The target is a VOC family virulence protein from Pseudomonadota: MFKILGLDHLVLRVRQPARMLDFYCRILGCSLERKKSDIGLYQLRAGEQLIDLVDIRGPLGGDGEVPDQCKANMDHFCLKIDPFDTDELCTYLALNGVIFEAPVMRYGAEGEGLSVYLFDPEGNQIELKGVV

The starting antibody Fv, numbered sequentially along each chain: VH: EVQLQQSGPELVQPGASVKISCKTSGYSFDALVIHWVKQSHGKSLEWIGGISTKLVVKSYKQSFKDKATLTVDKSSSTAYMELNSLTSEDSAVYYCATLGFQYWGQGTLVTVSA VL: DILLTQSPAILSVSPGERVSFSCRASQSVDFFLHWFQQRINGSPRLLIEYAWFLISGIPSRFSGSGSGTDFTLTINSVESEDIADYYCQQLKTLPLTFGSGTKLEIK

Predicted starting complex, target first:
């Protein structure tokens, strides 16, 4: 009947859109593809996908409640990156004040590869994984 | 509340060195990147470099690479900038800043006597 | 290095007037541009981060606009306490750079 072709986008509810835009765009290299400030929506190009940021205080943000980090349903998400050089990546993240964990081998959609886990300014965990 | 407290003014002779301190409070020191900025009299601001406090990783503007040395002391939550081989061109106010330049020290005046 | 050109060097206006400060980048900095106020004998004070976002505690008469290479800081009704130098800063590319500044004078 139908076939899943991949993830199209994900949506993050954010309290600090300026901080989150800095993290995903300046630090991680997403591009701001669309900005709809009147509804608090920022759509970020991440390779073939989008990462949407929705300001919790705007019309799309629901009741404005801050996510409970101890009860989060989504543990993390993973972005594929190229190139992946462990020392260069960790140096870059450190200079940008990003909290990250030591590189580790992980299995993903392309198989085994090195990953670095890090946190965005609002405590969401992100995995950066090298292409195989 | 995040605060950056810098060391007091310095009057020094050409060829000497000076070490400026920037003591932080109100935020976890290990989560900071400390930037240093020069402002010469009547002129704009110039970025010197930055230092991550956790891994002690440094970045410098090329023109300051041989002039400035950035260090940290985690036990005192203090960042330092040492300026060497001072000339009259180094006379300026020097600032530390952190958290995306939202918080700044009060500035340290360095005067290199002719 | 990305050059930030601020114009004019001096703005002289009456209280209550609308004033705009221009910052032009030598290449695109996307939206990674900050605006600062520096009063005499004071440290720089961040007003606007990332082109558009007003810092908490900054009066709402301040606003920022633009992206790419052309940026504007606006004060919609100037007050005497706004006498200061104003600087833009780009954060896209190392080395980080600041504009030459615009001095605001109140007649």
């Amino acid at each position: 009947m139908f076939k899943i072709l991949g993830l199209d986008h994900l949506v993050l509810r954010v309290r600090q859109p300026a901080r989150m835009l800095d993290f995903y765009c300046r630090i991680l290299g997403c591009s701001l593809e669309r900005k709809k400030s009147d509804i608090g929506l920022y759509q970020l190009r991440a390779g073939e996908q989008l990462i949407d940021l929705v300001d919790i205080r705007g019309p799309l943000g629901g009741d404005g409640e801050v996510p409970d980090q101890c009860k989060a349903n989504m543990d993390h998400f993973c972005l594929k990156i190229d190139p992946f050089d462990t020392d260069e990546l960790c140096t870059y993240l450190a200079l940008n004040g990003v909290i990250f964990e030591a590189p580790v081998m992980r299995y993903g959609a392309e198989g085994e590869g090195l990953s670095v886990y890090l946190f965005d300014p609002e405590g969401n965990q992100i995995e950066l994984k090298g292409v195989v | 509340e995040v605060q950056l407290q810098q060391s007091g003014p310095e009057l020094v002779q050409p060829g000497a060195s000076v070490k400026i301190s920037c003591k932080t409070s109100g935020y976890s020191f290990d989560a900071l990147v400390i930037h240093w900025v020069k402002q010469s009299h009547g002129k704009s601001l110039e970025w010197i470099g930055g230092i991550s406090t956790k891994l002690v990783v440094k970045s410098y503007k090329q023109s300051f690479k041989d002039k400035a040395t950035l260090t940290v002391d985690k036990s005192s939550s203090t960042a330092y900038m040492e300026l060497n081989s001072l000339t009259s061109e180094d006379s300026a106010v020097y600032y530390c800043a952190t958290l995306g330049f939202q918080y700044w020290g009060q500035g340290t005046l360095v005067t290199v006597s002719a | 290095d990305i050059l930030l050109t601020q114009s004019p060097a001096i703005l002289s206006v009456s209280p209550g007037e609308r004033v705009s400060f221009s910052c032009r980048a030598s290449q695109s900095v996307d939206f990674f541009l900050h605006w600062f106020q520096q009063r005499i004998n004071g440290s720089p004070r961040l007003l606007i981060e990332y082109a558009w976002f007003l810092i908490s505690g900054i009066p709402s008469r301040f606003s920022g606009s633009g992206s790419g290479t052309d940026f504007t800081l606006t004060i919609n009704s100037v007050e005497s306490e706004d006498i200061a130098d104003y600087y833009c800063q780009q954060l896209k590319t190392l080395p980080l750079t600041f504009g030459s500044g615009t001095k605001l004078e109140i007649k």

The site has two patches. The light chain covers the target's helical stretch from P17 to R26 and strand residues L32, K35 and Y42. The heavy chain meets target A94 and L95, on another helix, and the following loop. All structures and binding effects here are model predictions, and experiments might show otherwise.

Problem. Does the variant with heavy S52H and light E49Q gain or lose predicted affinity?

Solution. It loses heavily, and the start remains the incumbent. Heavy S52 in CDR-H2 rests against target A94, while light framework residue E49 contacts target A18 and forms a salt bridge with R19. The variant cannot be placed reliably. Histidine's bulk or the lost charge could be responsible.

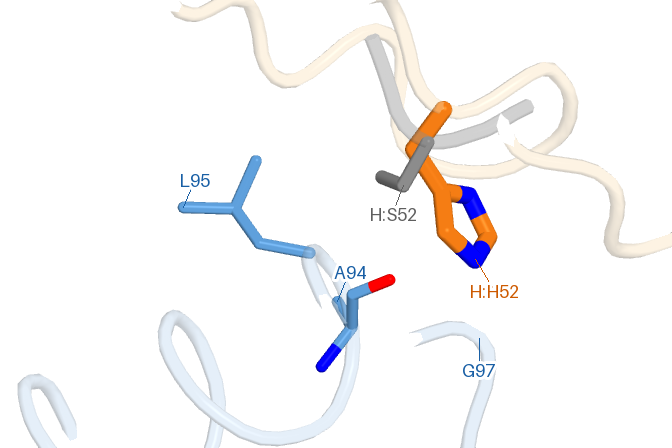
Heavy S52H near target A94, L95 and G97, with the old side chain gray, the new one orange and target residues blue. Only one of the repeated predictions is pictured each time, with dashes for its possible hydrogen bonds; the text goes by what most predictions agree on, which may be fewer bonds.

Problem. Do heavy L99T and light K92N compromise recognition of the target?

Solution. No, predicted recognition improves, and both swaps carry forward. In CDR-H3, T99 grazes target N96 where leucine made no lasting contact, and heavy A31 gains contact with target I99. Position 92 in CDR-L3 has no stable contact either way. These small changes do not reveal which swap helps.

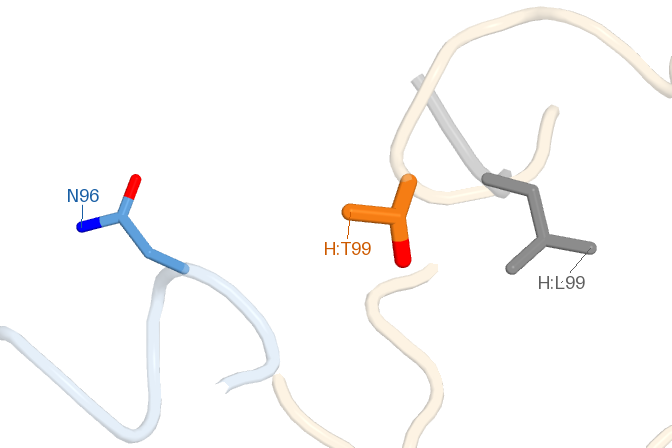
Heavy L99T near target N96.

Problem. Would heavy V33I with light F53M be a step backward?

Solution. Yes, modelled binding worsens, so the incumbent stays. In CDR-H1, I33 sits against target N96 and G97, which valine only brushes. In CDR-L2, M53 keeps the ring's contacts with target P17 and A18 but loses L21 and Y42. Other contacts shift too, and heavy Q102 loses its hydrogen bond to target R19, so the missing ring is only one possible cause.

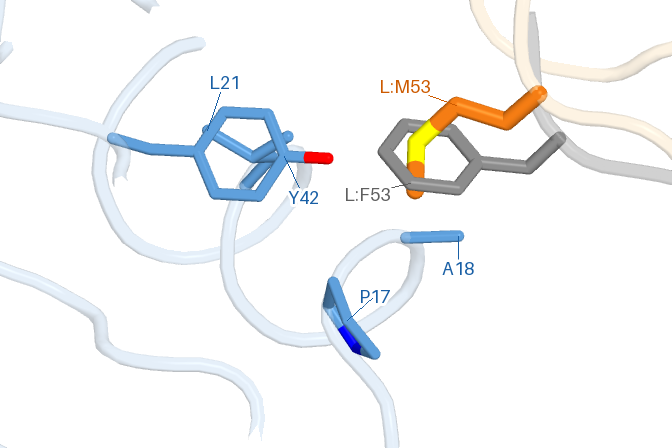
Light F53M beside target P17, A18, L21 and Y42.

Problem. What's the verdict on light F32I with light Y50F?

Solution. Unfavourable, with far weaker predicted binding. In the incumbent, F32 of CDR-L1 lies against target C25 and R26, while Y50 of CDR-L2 contacts target A18 and hydrogen-bonds to D22. The swaps remove the first residue's ring and the second's hydroxyl. Either loss might explain why no dependable binding arrangement emerges.

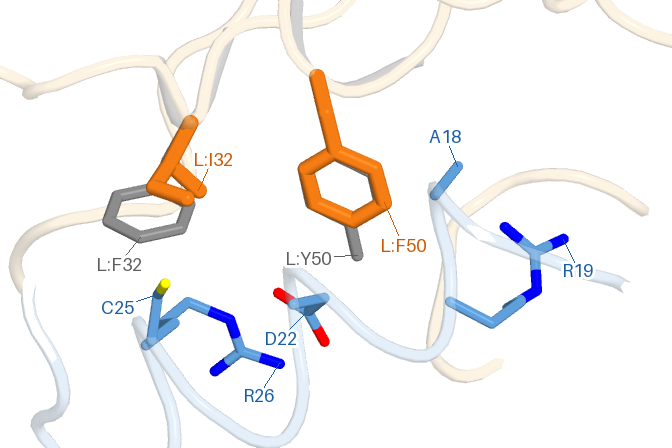
Light Y50F and F32I near target A18, R19, D22, C25 and R26.

Problem. Does the light F32G variant hold onto the target as well as the incumbent?

Solution. No, it is predicted to hold on far less well, and its placement is uncertain. Glycine removes the side chain covering target C25 and R26 and may loosen the loop. This lone swap shows that position 32 matters in its own right.

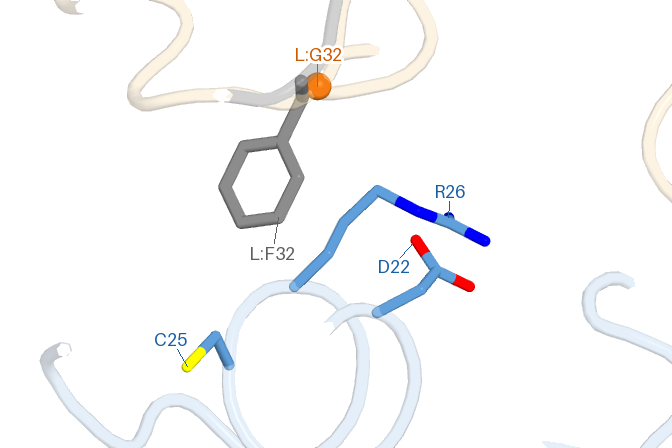
Light F32G near target D22, C25 and R26.

Problem. Could you tell me whether light W52Y loses or gains affinity?

Solution. It loses predicted affinity. Tryptophan in CDR-L2 spans target L32 and K35, whereas tyrosine only skims K35. The larger ring system probably covers the leucine and the lysine's hydrocarbon stem better.

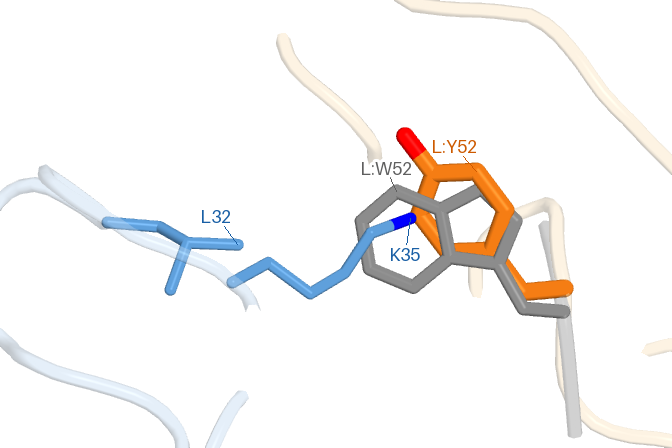
Light W52Y beside target L32 and K35.

Problem. Does light L91F compromise recognition?

Solution. Yes, predicted recognition suffers badly. L91 in CDR-L3 only just reaches target R26, and with phenylalanine the complex cannot be modelled with confidence. A marginal contact need not mean spare room: the rigid ring may crowd its neighbours.

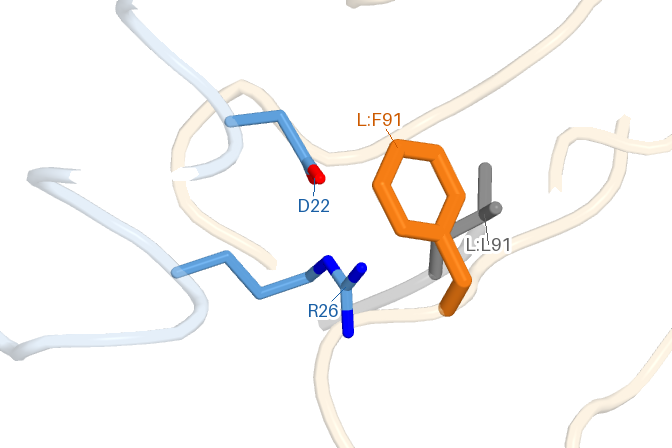
Light L91F near target D22 and R26.

Problem. Would heavy V33K set this binder back?

Solution. Yes, computed binding worsens sharply, leaving no trustworthy pose. Valine lightly brushes target A94 through G97. That stretch offers no acidic partner, so a long, charged lysine is probably hard to accommodate.

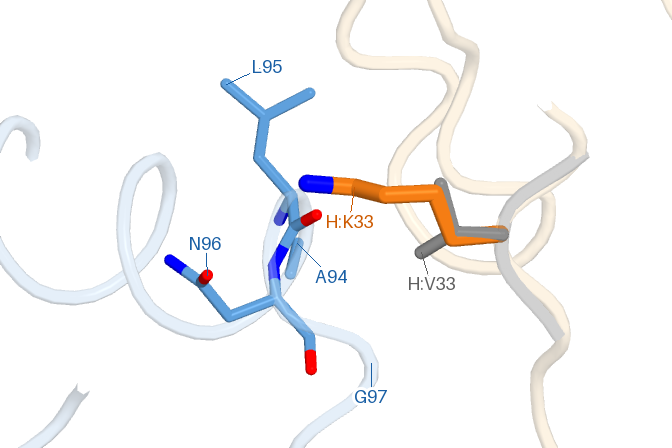
Heavy V33K, laid onto the earlier design's pose, near target A94, L95, N96 and G97.

Problem. What's the verdict on light F32K with light F53V?

Solution. Strongly unfavourable for predicted binding. The incumbent's F32 covers target C25 and R26, and its F53 covers target P17, A18, L21 and Y42. The new contacts cannot be read reliably. Lysine may repel target R26 and valine may be too short, but their effects are not separated.

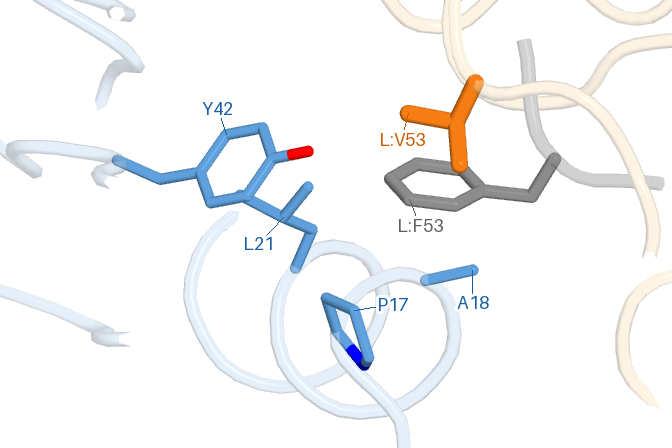
Light F53V near target P17, A18, L21 and Y42.

Problem. Does the heavy G100Y variant hold on as well as before?

Solution. Yes, and far better in the prediction, so it becomes the incumbent. Glycine in CDR-H3 makes no persistent contact, while tyrosine lies against target R19. Aromatic rings suit arginine's flat, charged group, which plausibly explains the gain. Heavy V57 also picks up target A94, while heavy A31 lets go of target I99.

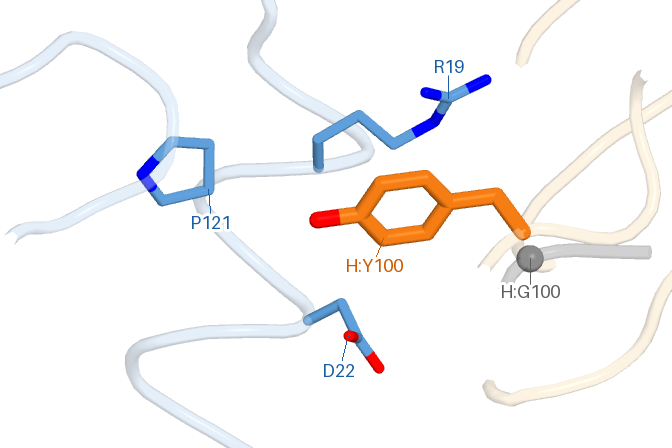
Heavy G100Y near target R19, D22 and P121.

Problem. Does light L94R gain or lose affinity against the new incumbent?

Solution. Neither: predicted affinity is about the same, and the swap is not kept. Arginine in CDR-L3 hydrogen-bonds to the backbone of target L95, where leucine has no regular contact. The cost of immobilising arginine and stripping away its water may cancel the benefit.

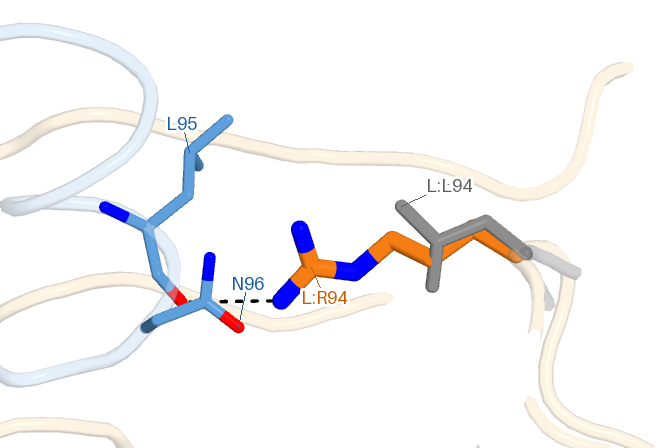
Light L94R near target L95 and N96.

Problem. Do light F32M and light L91A compromise recognition?

Solution. Yes, modelled recognition is much poorer. M32 still meets target C25 and R26, and A91 replaces leucine's faint contact with a backbone hydrogen bond to R26. These contacts do not explain the loss, though a flat ring or leucine's bulk may provide a fit that the replacements lack.

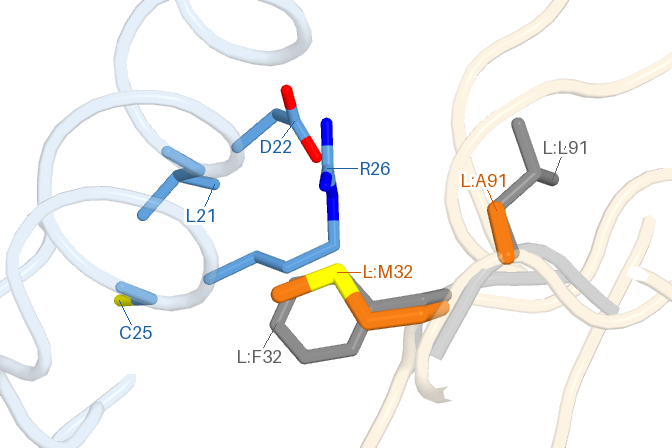
Light F32M and L91A near target L21, D22, C25 and R26.

Problem. Would heavy S52N be a step backward?

Solution. No, it is a predicted step forward, and it joins the incumbent. Asparagine keeps serine's contact with target A94 and adds a hydrogen bond to its backbone, although heavy L55 loses touch with A94. A compact amide seems to have suitable reach. Histidine may fit less well, but it appears only alongside another swap.

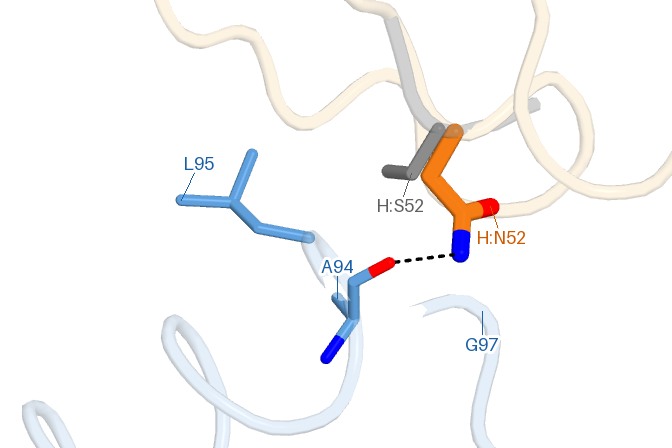
Heavy S52N near target A94, L95 and G97.

Problem. What's the verdict on heavy S59P with heavy Y100F?

Solution. Unfavourable, with much weaker binding expected, so neither is kept. P59 in CDR-H2 still contacts target L95, F100 still meets target R19, and heavy L55 regains target A94. The contacts leave the drop unexplained. Proline may strain the backbone, or the tyrosine hydroxyl may matter.

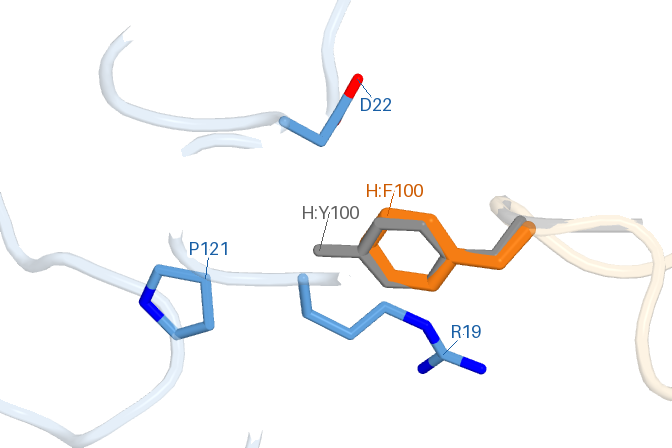
Heavy Y100F near target R19, D22 and P121.

The best design overall carries heavy S52N, L99T and G100Y with light K92N. Its interface is confidently modelled, and it is predicted to bind far better than the start: VH: EVQLQQSGPELVQPGASVKISCKTSGYSFDALVIHWVKQSHGKSLEWIGGINTKLVVKSYKQSFKDKATLTVDKSSSTAYMELNSLTSEDSAVYYCATTYFQYWGQGTLVTVSA VL: DILLTQSPAILSVSPGERVSFSCRASQSVDFFLHWFQQRINGSPRLLIEYAWFLISGIPSRFSGSGSGTDFTLTINSVESEDIADYYCQQLNTLPLTFGSGTKLEIK

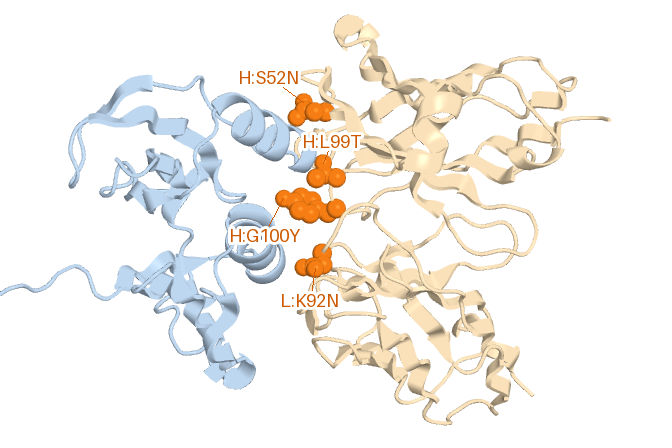
The final complex, with the target pale blue, the binder pale orange and side chains that differ from the start as orange spheres.

Against this target, the predictions favor a broad aromatic face on the light chain: F31 and F32 along the target helix from L21 to R26, W52 across target L32 and K35, and F53 reaching target L21 and Y42. Light Y50 supplies a hydroxyl for target D22. Target R19 is met by acidic light E49, a hydrogen bond from heavy Q102 and the ring of heavy Y100, the most helpful single swap. At the other patch, they favor asparagine at heavy 52 for the backbone of target A94, with nonpolar heavy L55 and V57 alongside.

They argue against glycine at light 32, a smaller ring at light 52, phenylalanine at light 91 and lysine at heavy 33. Every variant that gives up light F32 or F53 fares worse, although most of that evidence comes from paired swaps, as does the case against changing light E49 or Y50, or introducing heavy P59 or F100.